Sequence variants of a minibinder against an HTH hxlR-type domain-containing protein

The target is an HTH hxlR-type domain-containing protein from Bacillales.

Target sequence: MNRNANEQKPTNESPCQTYRLAIEFIGKRWTGIIIYQLLEGPKRYHELLHTIDGISDRLLSERLKDLELEGLLRKRVIEEAPKKVEYELTPPGYEFIEVIKAIMNWAEKKEEYLKGGK

Starting binder sequence: SPPTVPDAQRAIAQNFSAYQRALRRARDTIGSDDDRRAAERAITRQFNRDMRPIFREYERLKAAEQ

In silico complex, binder last:
Amino acid sequence: MNRNANEQKPTNESPCQTYRLAIEFIGKRWTGIIIYQLLEGPKRYHELLHTIDGISDRLLSERLKDLELEGLLRKRVIEEAPKKVEYELTPPGYEFIEVIKAIMNWAEKKEEYLKGGK
Amino acid sequence: SPPTVPDAQRAIAQNFSAYQRALRRARDTIGSDDDRRAAERAITRQFNRDMRPIFREYERLKAAEQ
């Protein structure tokens, strides 16, 4: 078998380094909540702003841009006059459900271990 | 019609939204720090219990797609 290893390697990141970067990203305030909201389907900016308790306009805009740059959501123009835009999860963005599920499973097990306590 | 993966995704989102609203109500209406924290813990426990069957259904539907 003859295989050409022509893949482009922009970085020499180790698995531990990749894991750490992902943890820091999903640990940012509001990131998970925005993804939760978009699991329901596409939403407009003002729907997100008014539904998510305590988020500022500046932070919502910043988090949406970060999520878009990470490929977890995309912006769609659904109307041009007046301009209407929706945000929706990409397929990688929907995979965040697996992170949510893992957290809930861990929390459930933790509760079971602590059940005999207070 | 039978439930779908998007139906389960929607249910996950809706349960989380209800949880956030309940937390907000507790913060807005309970003045005592101790009582507020106790309510928030109870709200969180209920959220976890309600989400469990939703995730089970999600897992079942995802497995059926394969």
């Amino acid at each position: 078998m003859n295989r050409n290893a022509n893949e482009q390697k922009p970085t020499n990141e180790s698995p531990c380094q990749t894991y750490r970067l992902a943890i820091e990203f999903i640990g940012k305030r509001w990131t998970g909540i925005i993804i939760y909201q978009l699991l329901e389907g596409p939403k407009r900016y003002h729907e997100l702003l008014h539904t998510i308790d305590g988020i500022s306009d500046r932070l919502l805009s910043e988090r949406l841009k970060d999520l878009e740059l990470e490929g977890l959501l995309r912006k769609r123009v659904i109307e041009e006059a007046p301009k209407k835009v929706e945000y929706e999860l990409t397929p990688p963005g929907y995979e965040f459900i697996e992170v949510i599920k893992a957290i809930m499973n861990w929390a459930e097990k933790k509760e079971e271990y602590l059940k005999g306590g207070k | 019609s039978p439930p779908t993966v998007p139906d389960a995704q929607r249910a996950i989102a809706q349960n989380f939204s209800a949880y956030q609203r309940a937390l907000r109500r507790a913060r807005d209406t309970i003045g005592s720090d101790d009582d507020r924290r106790a309510a928030e813990r109870a709200i969180t426990r209920q959220f976890n219990r309600d989400m469990r069957p939703i995730f089970r259904e999600y897992e079942r539907l995802k497995a059926a797609e394969q």

All structures and effects described here are computed from models of the binding interface rather than measured.

The first round applies R24K+R45S and leaves the ranking about the same. On the binder's first helix, Lys24 still touches target Asp53 but lacks the salt bridge of Arg24. On the second helix, Ser45 gives up a salt bridge to target Glu111. Neither bridge appears to matter much, and the starting design is retained.

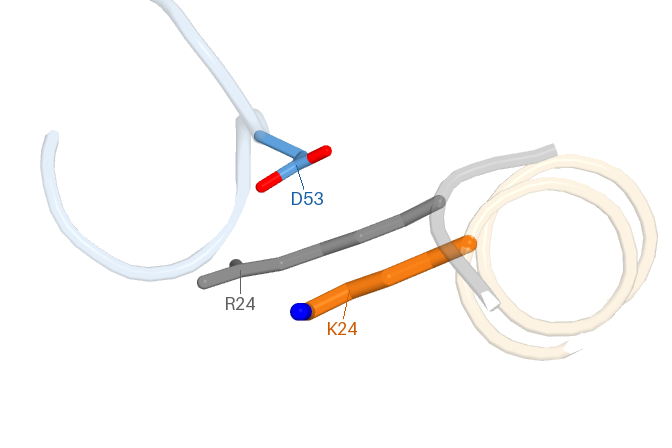
R24K beside target Asp53, with the old side chain in gray, the new one in orange and the target in blue. The close-ups each come from a single predicted structure, whose polar contacts are dashed; the description keeps to bonds found in a majority of the models.

R52E, on the second helix, ranks worse. Binder Arg52 pairs with target Glu108, whereas the glutamate variant cannot be placed reliably on the target. Repulsion between the two acids is a plausible cause, and Arg52 stays.

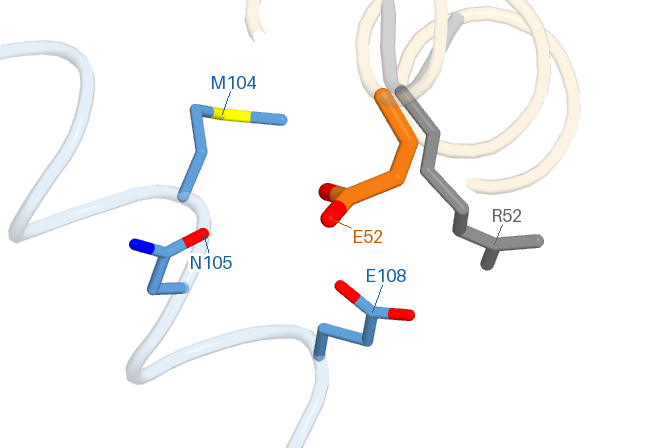
R52E overlaid on the earlier pose, with target Met104, Asn105 and Glu108.

The predicted effect of A13G, on the first helix, is positive. Binder Ala13 rests against target Leu39 and Glu40, while glycine only grazes these and Tyr36. Elsewhere, binder Gln14 gains contact with target Glu40, Ser17 forms a hydrogen bond to that same residue, and Arg24 forms one to the backbone of target Thr51. Removing the methyl group may let the helix settle more favorably. This variant becomes the best design so far.

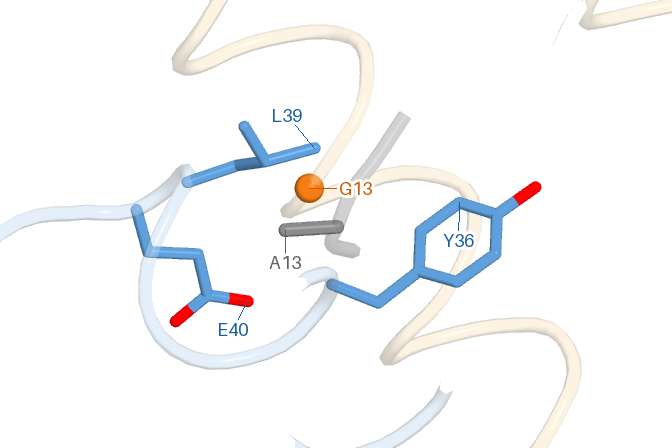
A13G with target Tyr36, Leu39 and Glu40.

With F55I+E59D, both on the second helix, the design is predicted to bind far better. Binder Phe55 contacts target Lys101 and Met104, and the smaller isoleucine keeps only Lys101. Binder Asp59, like the glutamate before it, pairs with target Lys101 while lying near the like-charged Glu98. The hydrogen bond to target Thr51 is lost. These contacts do not explain the gain, and neither swap can be credited alone. Both are carried forward with A13G.

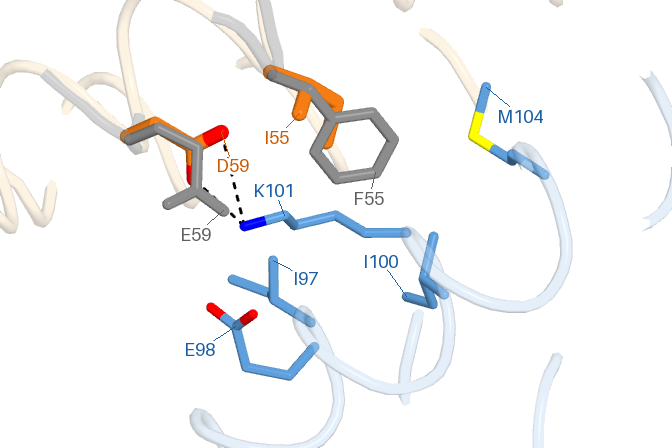
F55I+E59D with target Ile97, Glu98, Ile100, Lys101 and Met104.

D59I has a large negative predicted effect. Isoleucine cannot replace the salt bridge between binder Asp59 and target Lys101, and the modelled binding mode becomes uncertain. An acid seems important here despite the nearby target Glu98, and Asp59 is kept.

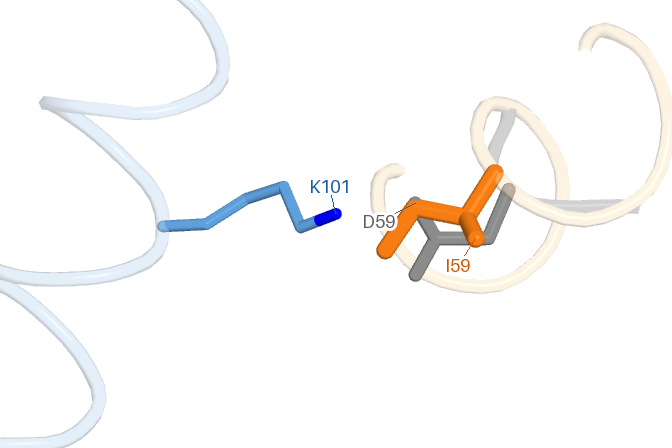
D59I overlaid on the earlier pose, beside target Lys101.

The K62L variant is expected to be a weaker binder. Near the end of the second helix, Lys62 forms a salt bridge with target Glu95, whereas leucine makes only marginal contact with target Glu98. This acidic patch probably suits a positive charge better than a hydrocarbon, and the swap is dropped.

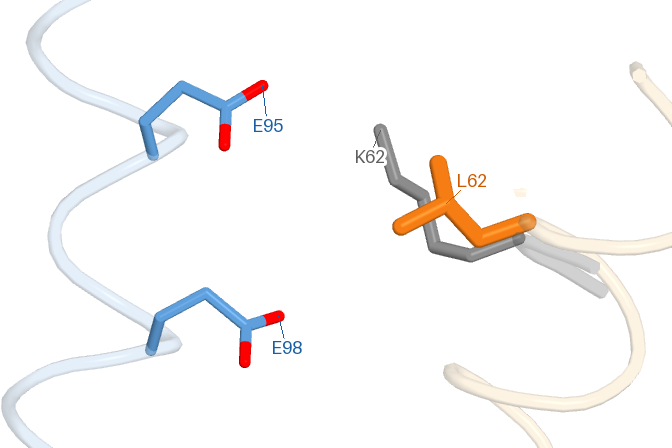
K62L with target Glu95 and Glu98.

F16K ranks far worse than the best design so far. On the first helix, Phe16 lies against target Ile33 and Tyr36, and with lysine there the complex has no dependable arrangement. A flexible, charged chain is presumably a poor substitute for a ring on this largely nonpolar surface.

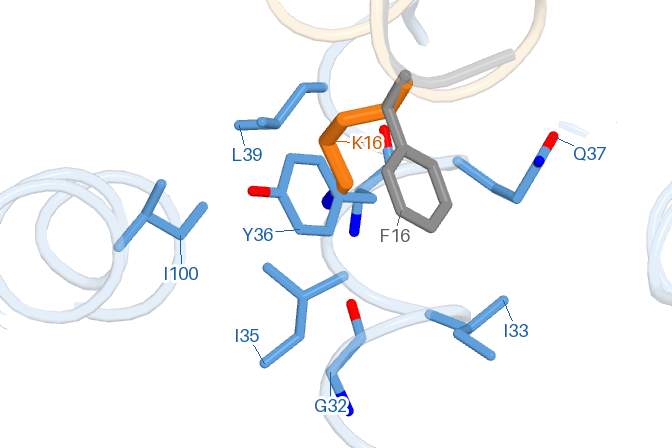
F16K overlaid on the earlier pose, among target residues including Ile33, Tyr36 and Gln37.

F16H, at the same position, is predicted to bind better. Histidine preserves the contacts with target Ile33 and Tyr36. In addition, binder Ile12 gains contact with target Tyr36, binder Ser17 forms a hydrogen bond to target Gln37, and binder Arg24 regains its bond to the backbone of target Thr51. A smaller, more polar ring may fill the site while letting its neighbors fit more closely. His16 joins the best design so far.

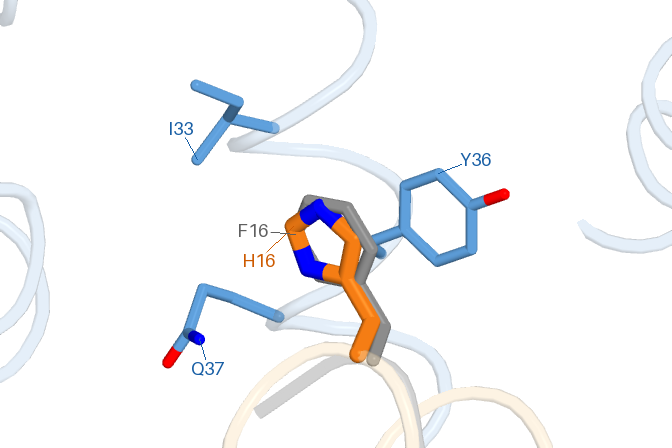
F16H with target Ile33, Tyr36 and Gln37.

The predicted effect of R52T is neutral. Threonine loses the salt bridge to target Glu108 and finds no lasting partner. The bridge therefore looks dispensable, which suggests that R52E suffers mainly from its added negative charge. The swap is not adopted.

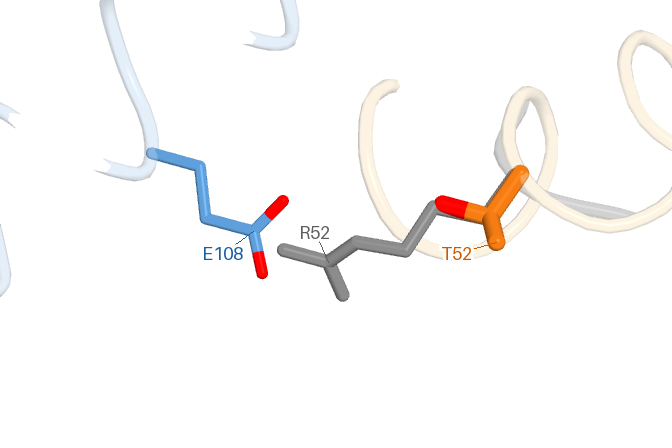
R52T beside target Glu108.

The next round combines R24E+I55Q and ranks far worse. The variant has no well-defined placement, so its contacts are unknown. Binder Glu24 would bring an acid toward target Asp53, and binder Gln55 would put a polar amide where isoleucine leans on target Lys101. Either could be responsible, and neither is kept.

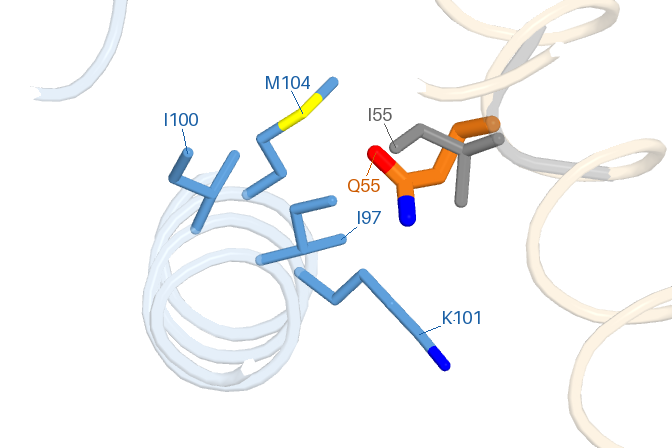
I55Q overlaid on the earlier pose, with target Ile97, Ile100, Lys101 and Met104.

Q14A+H16R is expected to give a much weaker binder. Binder Ala14 retains little of the glutamine's contact with target Glu40. Binder Arg16 reaches target Tyr36 but not Ile33, and binder Ile12 also loses its contact with target Tyr36. The result fits a preference for a ring at position 16, although the two swaps are not separated.

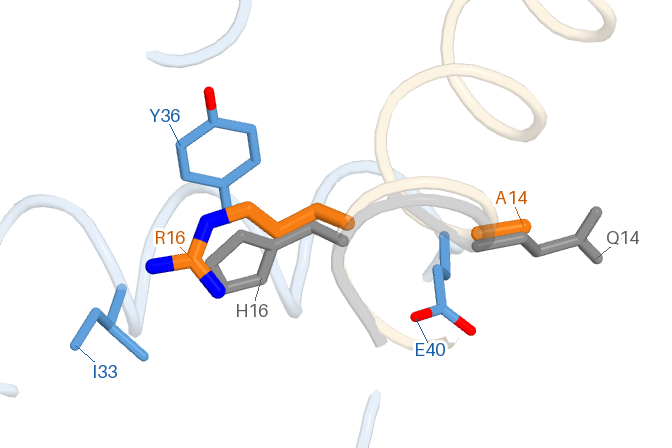
Q14A+H16R with target Ile33, Tyr36 and Glu40.

For R10L+H16Q, the predicted effect is strongly negative. On the first helix, Leu10 sits against target Glu40 as Arg10 does, while binder Gln16 keeps target Tyr36 and loses Ile33. The contacts point toward position 16, where glutamine offers polarity without an aromatic ring, but a cost from leucine cannot be excluded.

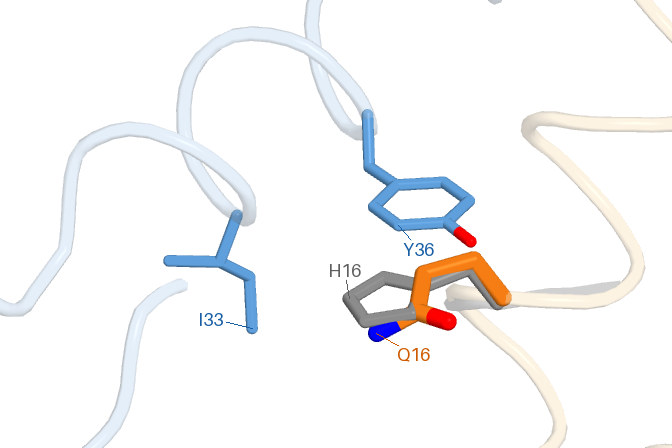
H16Q with target Ile33 and Tyr36.

Q9L is predicted to bind far worse. Early in the first helix, Gln9 spans target Tyr94 and Ile97, whereas leucine touches only Tyr94. The branched side chain may lack the reach or shape needed, even though it is more hydrophobic. Gln9 remains.

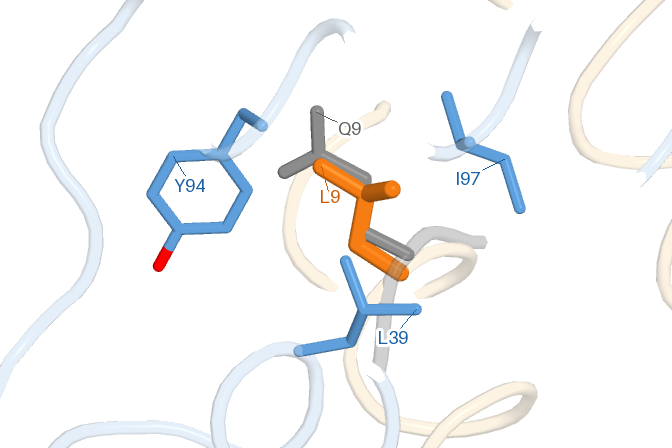
Q9L with target Leu39, Tyr94 and Ile97.

R10V ranks about level with the best design so far, which keeps Arg10. Valine maintains the contact with target Glu40, so a positive charge appears unnecessary here. This tolerance adds to the suspicion that H16Q is the costly part of R10L+H16Q.

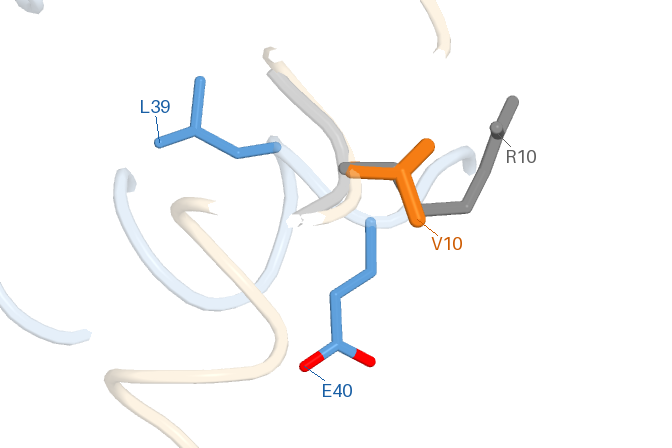
R10V with target Leu39 and Glu40.

R52H leaves predicted binding essentially unchanged. Histidine replaces the salt bridge to target Glu108 with a hydrogen bond. Arginine, threonine and histidine thus serve about equally at this binder position, and arginine stays.

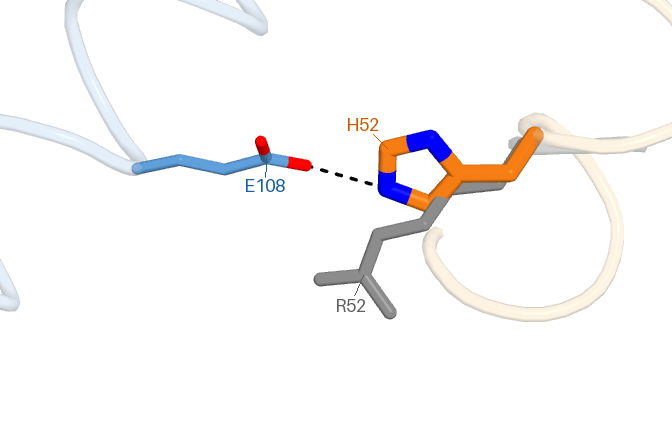
R52H beside target Glu108.

M51R, on the second helix, ranks far worse. Arginine preserves the methionine's contact with target Met104 and adds a salt bridge to target Glu108, so the contacts alone do not account for the result. One possibility is that partly burying a charge beside a nonpolar side chain costs more than the bridge returns.

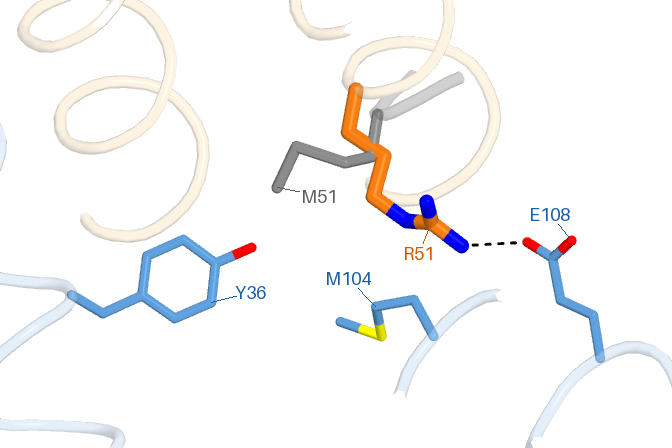
M51R with target Tyr36, Met104 and Glu108.

The R10A+I12M variant is expected to be a far weaker binder. Binder Ala10 still touches target Glu40. On the same helix, Ile12 nestles among target Tyr36, Leu39 and Ile97, but methionine keeps only Ile97, and the hydrogen bond from binder Arg24 to target Thr51 disappears. Since position 10 tolerates valine, loss of the branched isoleucine is the likelier cause. Both swaps are discarded.

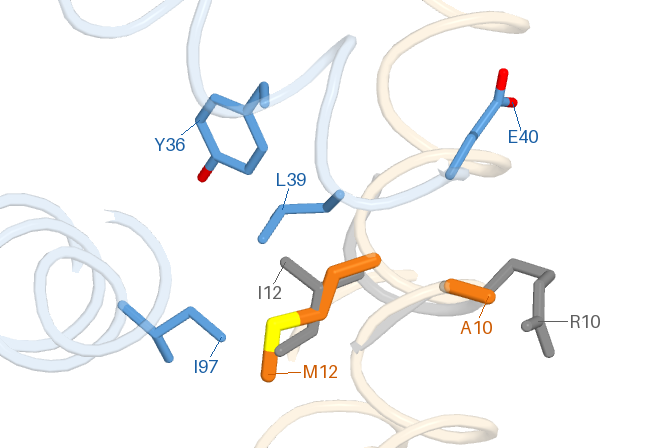
R10A+I12M with target Tyr36, Leu39, Glu40 and Ile97.

I12M+R27M has a large negative predicted effect. Binder Met12 again loses target Tyr36 and Leu39, and Met27, further along the first helix, gives up a salt bridge to target Asp53. A new hydrogen bond between the backbones of binder Arg10 and target Leu39 does not compensate. The repeated pattern implicates I12M, although it is never tested alone.

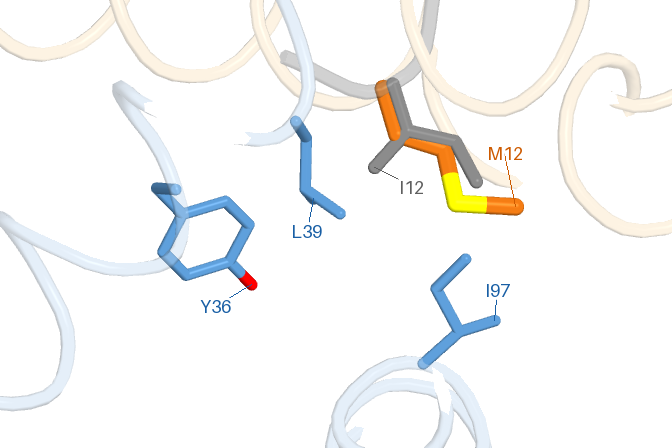
I12M with target Tyr36, Leu39 and Ile97.

With Y58A, the design is predicted to bind much worse. On the second helix, Tyr58 covers target Ile97, and trimming it to alanine leaves the binder's position uncertain. The ring probably supplies nonpolar contact that a methyl group cannot.

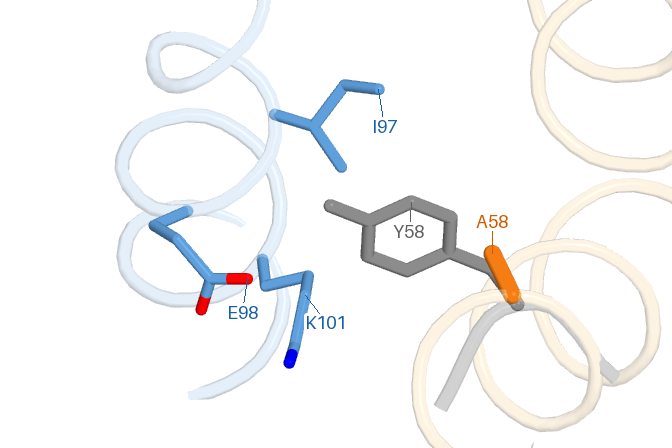
Y58A overlaid on the earlier pose, with target Ile97, Glu98 and Lys101.

The best design overall carries A13G+F16H+F55I+E59D. It ranks far better than the start, and its interface is predicted with confidence.

Final binder sequence: SPPTVPDAQRAIGQNHSAYQRALRRARDTIGSDDDRRAAERAITRQFNRDMRPIIREYDRLKAAEQ

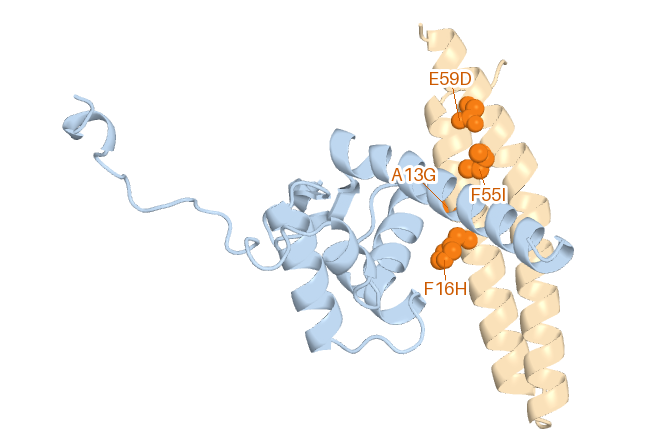
The final complex, with the target in pale blue, the binder in pale orange and the side chains that differ from the start as orange spheres.

The predictions favor a binder whose two helices fit closely against the target's nonpolar residues. On the first helix, this means Gln9 against target Tyr94 and Ile97, a branched Ile12 against target Tyr36, Leu39 and Ile97, and glycine rather than alanine at position 13. Position 16 appears to need a ring against target Ile33 and Tyr36, with histidine preferred to phenylalanine. On the second helix, the favored residues are Met51 against target Met104, Tyr58 against target Ile97, and Ile55 together with Asp59 at target Lys101.

Around this core, the favored binder keeps Lys62 near the target's acidic Glu95, Ser17 bonded to target Gln37 and Glu40, and Arg24 and Arg27 beside target Asp53, although the separate contributions of those last three are untested. Binder positions 10 and 52 tolerate some variety, apart from glutamate at 52. The predictions disfavor long, positively charged side chains at 16 and 51, leucine at 9 or 62, isoleucine in place of the acid at 59, alanine at 58 and, probably, methionine at 12.